# Substitutions in a minibinder against a beta-hydroxyacyl-ACP dehydratase

The starting design is an 87-residue minibinder modelled against beta-hydroxyacyl-ACP dehydratase from Planctomycetes bacterium DG_23.

Target sequence: MRFNLIDRITDIEKGSRITAIKGLSLAEEYLADHFPDNPVMPGVLMLEALVQAGAYLVRASKDFSPSVVIMTEARNVKYGHFIAPGDQLQIEVTLLNLEGDKARCRGRGILSGQTVVSAGFVLSLISLEDKNPFYRKNDQAIREAAKENFILLGGQKLLEGSEP

Starting binder: QKHRKSLKEKREVKFTVDIGNGISKEIDLKIKIDVEADEVEIEADIKVKPTIGPAPPGASAEPLPGLDDARPVRQALQSAIEKVLAQ

A model of the two together, with the target as the first chain:
């Protein structure tokens, strides 16, 4: 099953921007490499965290109508040269454009005031039912799970409190 | 005369993940690794192309986990970076 990497949504403005946090864990990112002479950045999870935050922003901006939300492109994914695990990653994602079945986003992860990951990425919105009506129940389940996770992460309360 | 080690490496990794029920995704990673004076910078371009084909006869309507799963991309990025840094 898919892991939700976001620990909490901290702010959201529909159609525009989301912030979130992710605690970094050595066990999640370093298990395969324990060599002290080859510092392995814990950053591979950081891109996924940016993408998941962007997906929540897109879903909220479309009132949770999308089913599958998948990154189909990422460009200029940049990781910093040294990252200390165990800290808390601050996530910021901006929605640049949402047209049709594609959303363009820009994201960055911040650790102790320093940008340690940045990326531009495209999220594609896929209705499985549109490809084959056989998948209607799959689409329903995906939408329901995404909304439930958004609520658990505190996003719904933020939407209810974010009036002009 | 002394020289600091400098390294610029490029890798391309391309593979397909079979999700099942006629669904798959093709993943293309292009990775640049720039090491200079103990500083490491990684740049990557990633493309993911899903294919959603006809459901096989008798296929279950159970959830289709894995289409939005980023673990294959994450693991491929990590592996490529580790190999370059180990040389």
């Amino acid at each position: 099953m898919r892991f939700n990497l976001i620990d909490r949504i901290t702010d959201i403005e529909k159609g525009s921007r989301i912030t979130a946090i992710k605690g970094l864990s050595l066990a999640e990112e370093y298990l395969a490499d324990h060599f002290p002479d080859n510092p392995v950045m814990p950053g591979v999870l950081m891109l996924e965290a940016l993408v998941q935050a962007g997906a929540y922003l897109v879903r909220a901006s479309k009132d949770f109508s999308p089913s599958v939300v998948i990154m189909t492109e990422a460009r200029n994914v940049k990781y910093g040269h040294f990252i200390a695990p165990g800290d808390q990653l601050q996530i910021e994602v901006t929605l640049l454009n949402l047209e049709g079945d594609k959303a363009r986003c820009r994201g960055r992860g911040i650790l102790s005031g320093q940008t340690v990951v940045s990326a531009g990425f495209v999220l594609s919105l896929i209705s499985l039912e549109d490809k084959n009506p056989f998948y209607r129940k799959n689409d329903q389940a995906i939408r329901e799970a995404a909304k439930e996770n958004f609520i658990l992460l505190g996003g719904q309360k933020l939407l209810e409190g974010s009036e002009p | 005369q002394k020289h600091r080690k400098s390294l610029k490496e490029k890798r391309e990794v391309k593979f397909t993940v079979d999700i099942g029920n006629g669904i798959s995704k093709e993943i293309d990673l292009k990775i640049k690794i720039d090491v200079e004076a103990d500083e490491v910078e990684i740049e990557a371009d990633i493309k993911v192309k899903p294919t959603i084909g006809p459901a096989p006869p008798g296929a279950s309507a159970e959830p289709l986990p894995g289409l939005d799963d980023a673990r294959p991309v994450r693991q491929a990025l990590q592996s490529a970076i580790e190999k370059v840094l180990a040389q």

The binder's third strand pairs with the target's edge from Thr72 to Tyr79. The long loop that follows crosses target Phe134, Tyr135, Val68 and Ile70, and the binder's helix rests on target Val44 and Leu45.

Every structure and outcome here is a computed prediction, not a laboratory measurement. Each mutant is built on the incumbent, the best design so far, and compared with it. Residues belong to the binder unless marked as the target's.

## Glutamine in place of Ile31, phenylalanine of Arg71, isoleucine of Arg74, aspartate of Glu82

The call for this mutant is that predicted binding is sharply down. Phe71 and Ile74 keep their predecessors' packing, but the salt bridge from position 74 to target Glu48 disappears. Leaving that acid unpaired may contribute.

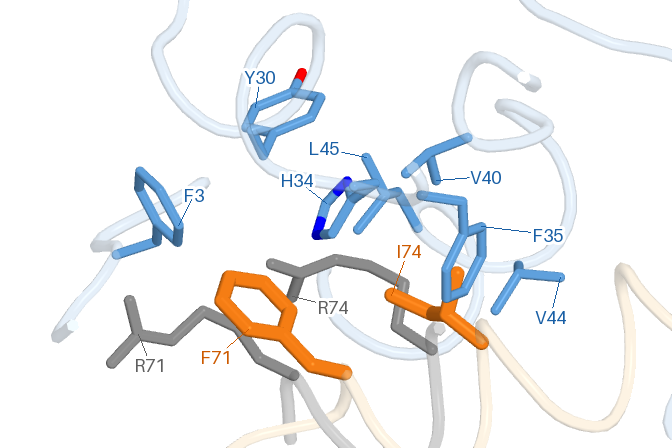
Positions 71 and 74 near target Phe3, Val44 and Leu45, with old side chains gray, new ones orange and target residues blue. Only one of the repeated predictions is pictured each time, with dashes for its possible hydrogen bonds; some don't hold up in repeat predictions, and the text doesn't count them.

## Glutamate in place of Lys25, lysine of Glu41, alanine of Pro65, phenylalanine of Leu85

With these substitutions, the complex is expected to be less stable. Positions 25 and 85 lose faint contacts, and Lys41 grazes target Tyr79 as glutamate did. Such marginal differences do not explain the decline.

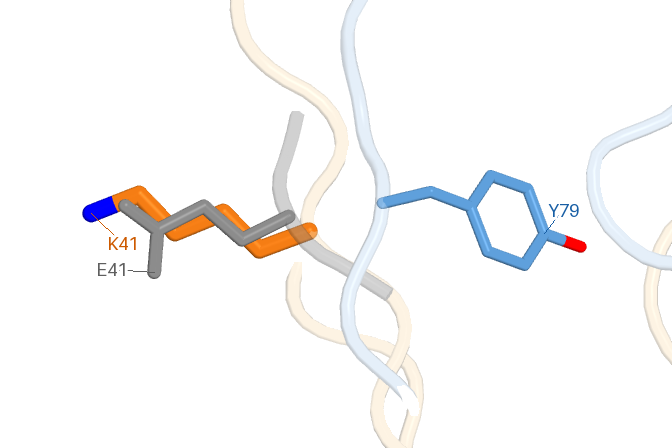
Lysine in place of Glu41, beside target Tyr79.

## Tryptophan in place of Glu43, leucine of Val48, lysine of Pro50, glycine of Ala86

The target is predicted to find this mutant a far looser partner, and no reliable binding arrangement emerges. Three substitutions fall on the pairing strand, where the original residues touch target Lys78, Thr72 and Ile126. None can be blamed individually.

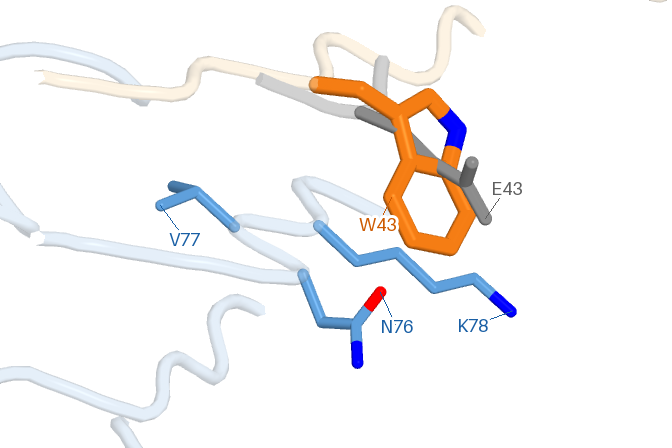
Tryptophan in place of Glu43, with target Asn76, Val77 and Lys78.

## Leucine in place of Val40, asparagine of Ile46

Engineered into the incumbent, this pair greatly loosens modelled binding, leaving the binder's placement uncertain. Val40 is peripheral, whereas Ile46 lies against target Met71 and Ala74. A polar amide probably suits that nonpolar patch poorly.

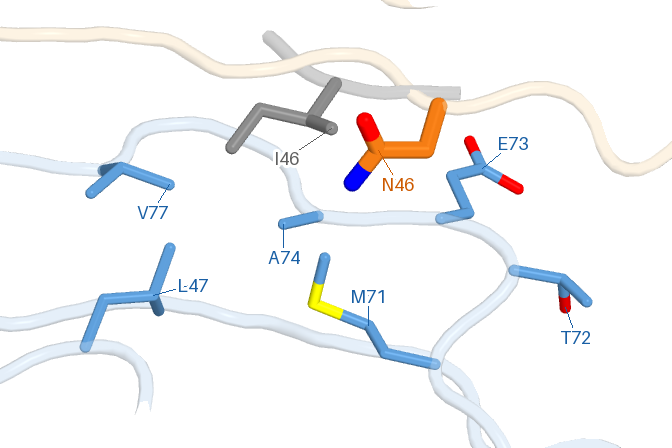
Asparagine in place of Ile46, overlaid on the earlier pose near target Met71 and Ala74.

## Methionine in place of Asn21, threonine of Val40, tyrosine of Ile52, phenylalanine of Ser60

The predicted consequence for complex formation is no real difference. Met21 adds packing against target Tyr135, while Tyr52 keeps target Lys131 but loses target Leu128. Pro50 and Ala55 also lose contacts, so gains and losses may cancel.

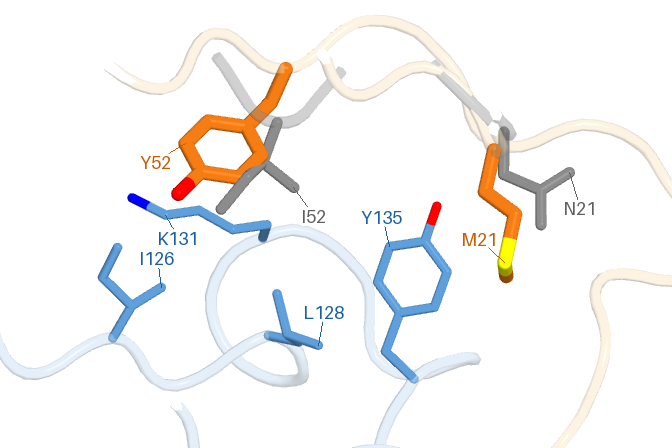
Tyrosine in place of Ile52 and methionine of Asn21, with target Leu128, Lys131 and Tyr135.

## Proline in place of Ile23, aspartate of Ala61

After these substitutions, the binder is expected to hold on much more loosely. Asp61 gains a salt bridge to target Lys137, but Pro23 gives up the packing on target Tyr135, and backbone hydrogen bonds to target Tyr135 and Asn138 vanish. Proline, lacking an amide hydrogen, may distort the second strand.

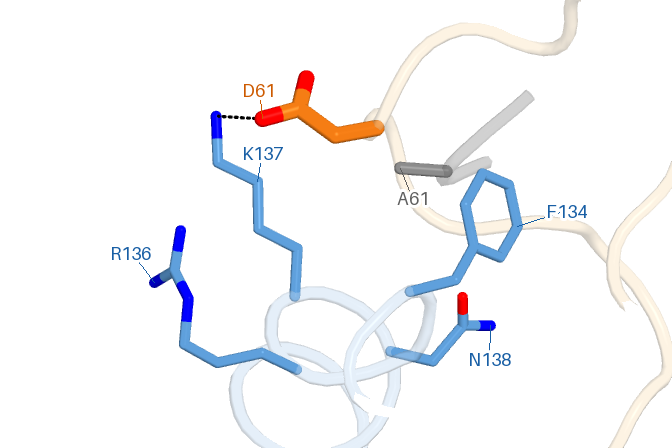
Aspartate in place of Ala61, near target Lys137 and Asn138.

## Aspartate in place of Glu41 and of Glu43

Here the computed call is that binding is flat. Asp43 trades packing against target Lys78 for a salt bridge with it, and Asp41 still only brushes target Tyr79. The new ion pair brings no evident benefit.

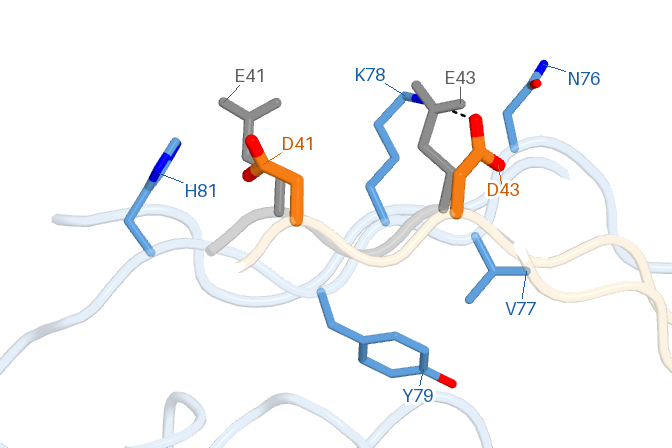
Aspartates in place of Glu41 and Glu43, beside target Lys78 and Tyr79.

## Isoleucine in place of Glu43, leucine of Ala59, tryptophan of Ala70, phenylalanine of Leu85

Assuming the binder acquires this set, the modelled complex is much less stable. Trp70 lies on target Val44 and Leu45 instead of target Glu48, and Leu59 leaves target Phe134. The binder shifts and loses backbone bonds to target Asn76 and Asn138, perhaps to accommodate the bulky indole.

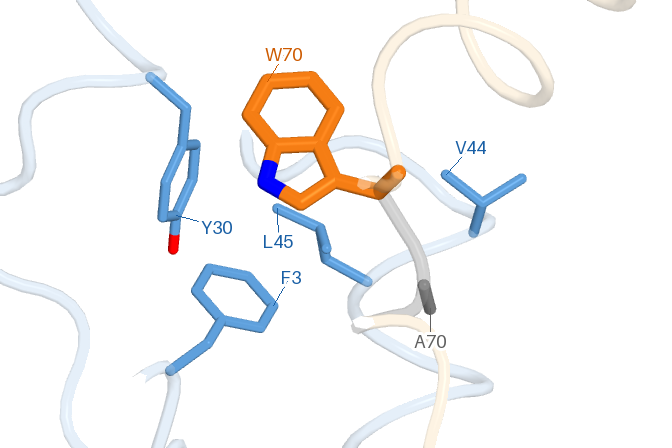
Tryptophan in place of Ala70 near target Val44 and Leu45, with the old binder overlaid on the new pose.

## Valine in place of Ile42, isoleucine of Leu64, methionine of Leu67, proline of Glu82

The target should find this a far looser partner, by prediction. Position 64 abandons target Leu128 and Tyr135 for target Asn138, Met67 loses target Ile70, and Val42 lacks the backbone bond to target Tyr79. Arg74's salt bridge also goes, and Pro82 may strain the helix.

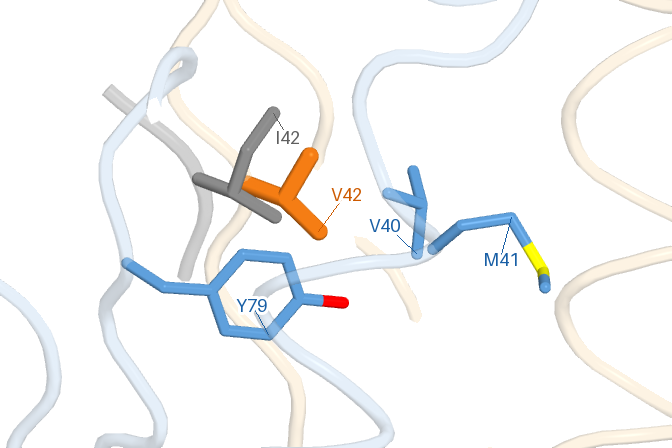
Valine in place of Ile42, with target Val40, Met41 and Tyr79.

## Isoleucine in place of Val40, leucine of Ile46, tyrosine of Pro65, asparagine of Glu82

These substitutions loosen predicted binding. Leu46 retains isoleucine's contacts, while Ile40 gains target Pro39 and Val40, Tyr65 reaches target Arg2, and Asn82 meets target Phe35 and Asn38. The added contacts leave the loss unexplained.

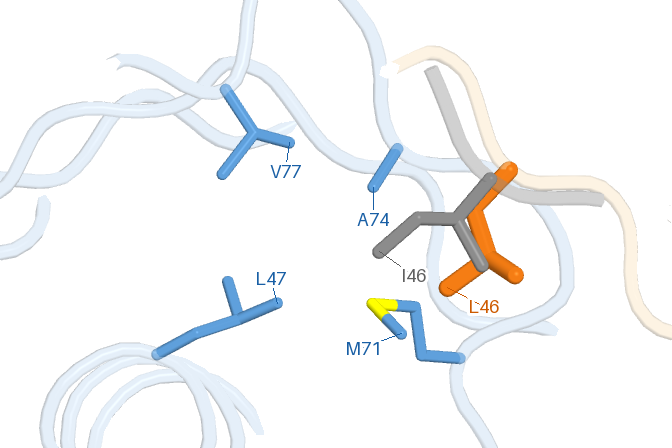
Leucine in place of Ile46, with target Met71 and Ala74.

## Glutamate in place of Asp68, leucine of Ala70

The computed consequence for complex formation is a gain, and this mutant becomes the incumbent. The longer Glu68 forms a salt bridge with target Arg59, packs against target Val68 and Val69, and hydrogen-bonds to the latter's backbone. Leu70 keeps alanine's contact with target Glu48 and extends to target Val51 and Met71, plausibly filling a nonpolar recess.

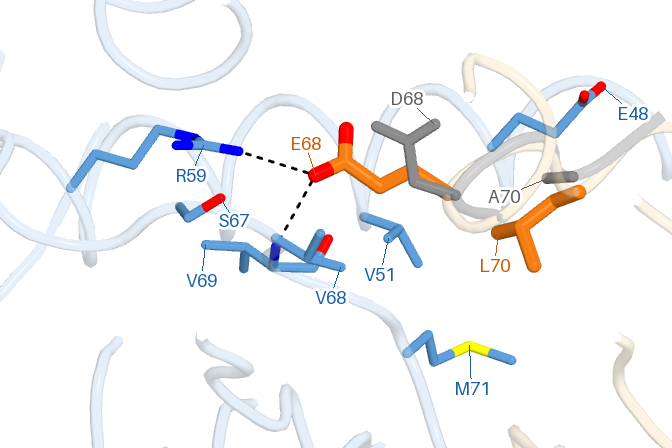
Glutamate in place of Asp68 and leucine of Ala70, with target Val51, Arg59, Val69 and Met71.

## Alanine in place of Asn21, aspartate of Glu68

The binder is now predicted to hold on about as tightly as the incumbent, which stays. Ala21 keeps the backbone bond to target Tyr135, which needs no particular side chain. Restoring Asp68 removes the salt bridge to target Arg59 at no apparent cost, suggesting that Leu70 supplies most of the preceding gain.

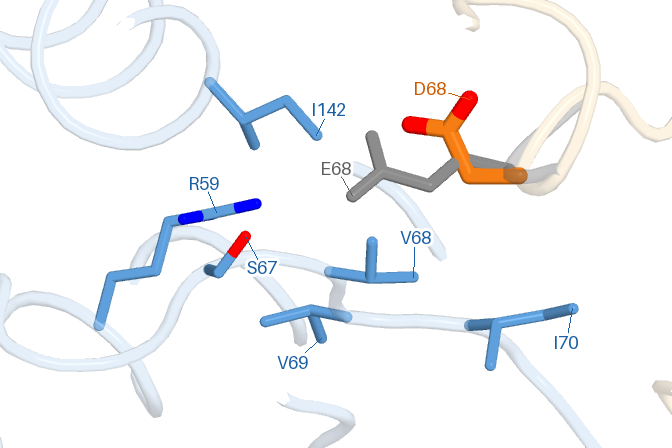
Aspartate in place of Glu68, near target Arg59, Val69 and Ile70.

## Valine in place of Ile42, arginine of Leu70

For this pair, modelled binding is steeply down. Val42 preserves both contacts with target Tyr79. Arg70 forms a salt bridge with target Glu48, but it and Val48 both lose target Met71. Charge pairing seems a poor exchange for leucine's nonpolar fit.

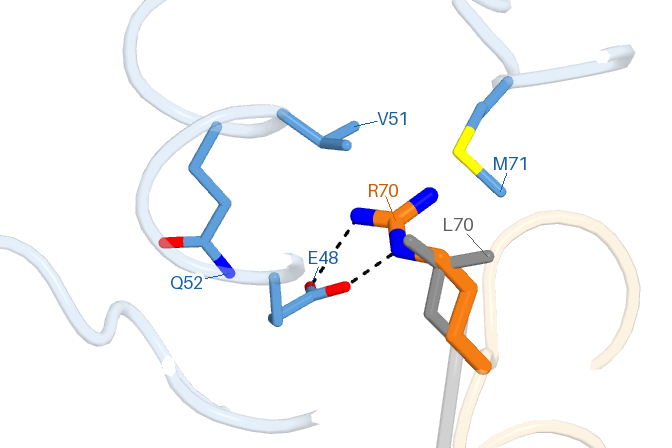
Arginine in place of Leu70, with target Glu48, Val51 and Met71.

## Arginine in place of Glu43, aspartate of Glu82

With these two, the complex is expected to be as stable as before. Arg43 hydrogen-bonds to target Asn76 but brings a positive charge near target Lys78. Asp82 picks up target Phe35 as Gln78 releases it. Position 43 appears to tolerate either charge.

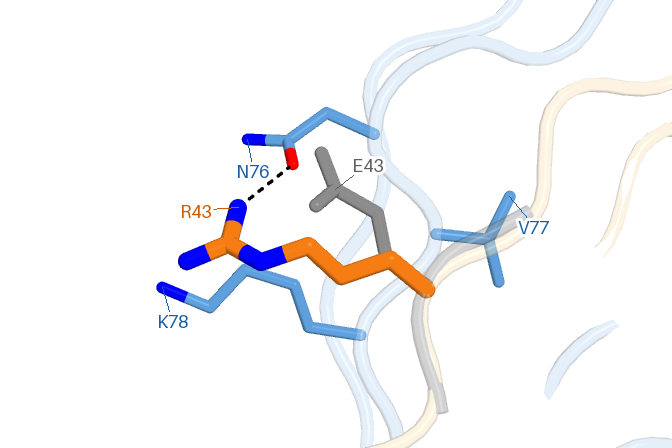
Arginine in place of Glu43, with target Asn76 and Lys78.

## Phenylalanine in place of Val40, methionine of Pro65

The target is predicted to find this mutant a much looser partner. Phe40 leaves target Val40 for target Gly80 and Phe82, while Met65 only skims target Arg2. The binder moves, possibly pushed by the ring, and loses its loop contacts with target Phe134 and Arg59.

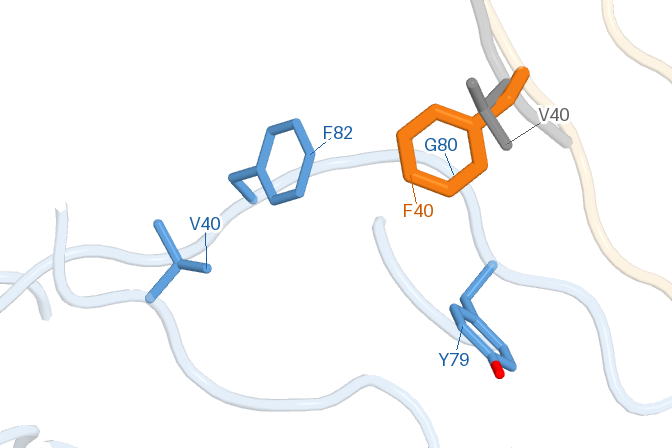
Phenylalanine in place of Val40, with target Val40, Gly80 and Phe82.

## Tryptophan in place of Ala44, phenylalanine of Gly53, threonine of Ala61, tyrosine of Glu62

Together these greatly loosen computed binding. Trp44 packs against target Val44, Leu47 and Val77 but forfeits alanine's backbone pairing, as though prying the strands apart. The pose changes, and although Phe53 gains a backbone bond to target Tyr135, positions 61 and 62 lose theirs to target Asn138.

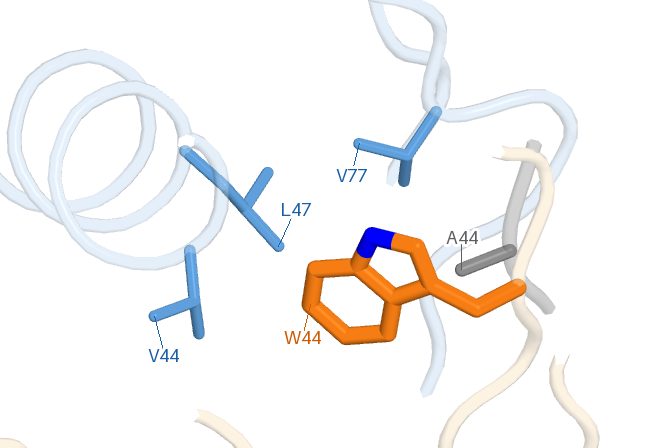
Tryptophan in place of Ala44, with target Val44, Leu47 and Val77.

## Lysine in place of Glu39, valine of Ile42, isoleucine of Val48, glutamate of Pro65

The predicted consequence is a gain, and all four substitutions pass into the new incumbent. Val42 and Ile48, both β-branched and suited to strands, maintain pairing with target Tyr79 and Thr72, though position 48 loses target Met71. Lys39 and Glu65 make no lasting contact, so the contacts do not explain the improvement. Val42's presence here suggests that its companions drive the earlier losses.

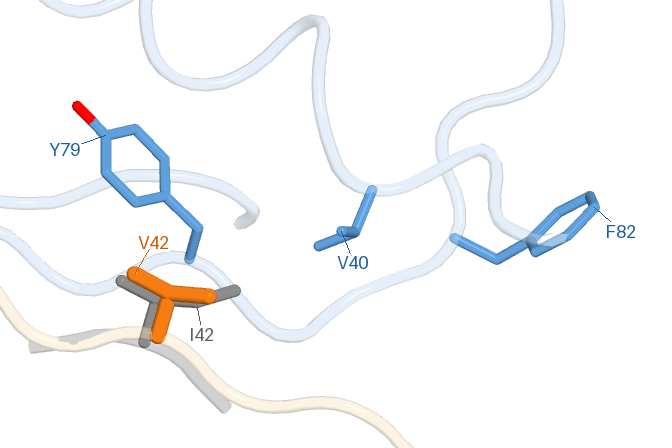
Valine in place of Ile42, with target Val40, Tyr79 and Phe82.

## Threonine in place of Glu43, valine of Ile81

After these substitutions, the modelled grip is about as tight as the incumbent's, and neither is kept. Thr43 rests on target Asn76 instead of target Lys78, and the shorter Val81 has only a faint contact with target Phe35. Both changes appear tolerable.

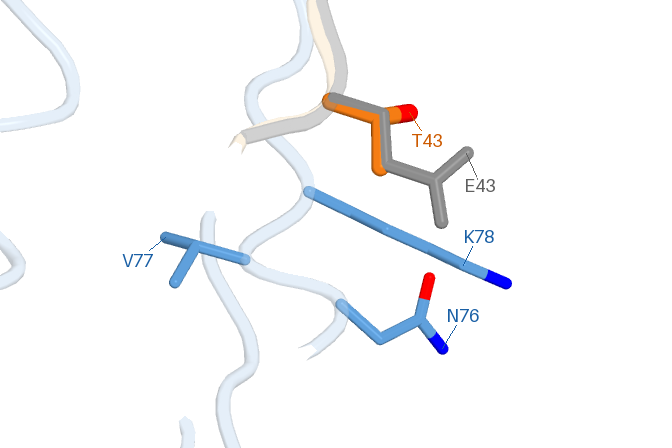
Threonine in place of Glu43, with target Asn76, Val77 and Lys78.

## What the predictions favor

The best design carries Lys39, Val42, Ile48, Glu65, Glu68 and Leu70. It has a confidently modelled interface and is predicted to bind better than the start.

Final binder: QKHRKSLKEKREVKFTVDIGNGISKEIDLKIKIDVEADKVEVEADIKIKPTIGPAPPGASAEPLEGLEDLRPVRQALQSAIEKVLAQ

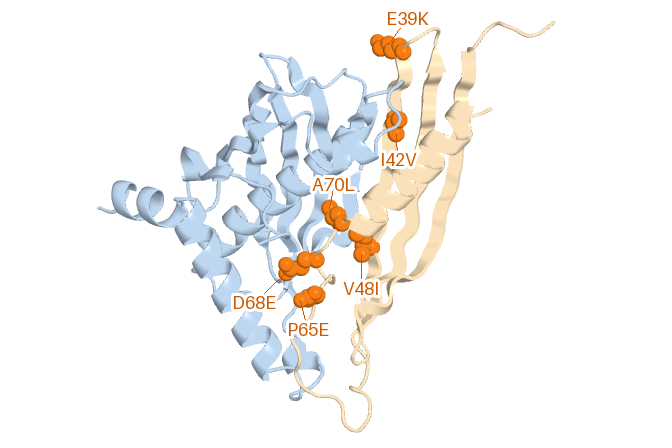
The final complex, with the target pale blue, the binder pale orange and substituted side chains as orange spheres.

The predictions favor intact strand pairing with target Thr72 to Tyr79, using β-branched residues at 42 and 48, small alanine at 44 and isoleucine at 46. At 70 they favor a medium-sized nonpolar side chain reaching target Val51 and Met71. The best design also keeps Ile23 on target Tyr135, Ala59 on target Phe134, Leu67 on target Val68 and Ile70, and Arg74 on target Val44. Positions 21 and 43 accept several side chains, and either acid serves at 68.

Mutants with large aromatics at 40, 43, 44 or 70, arginine at 70, asparagine at 46, or proline at 23 or 82 all fare much worse in prediction. Each carries other substitutions too, so these are cautions rather than isolated effects. Extra salt bridges alone show no predicted benefit, and the predictions favor preserving backbone pairing and nonpolar fit over adding them.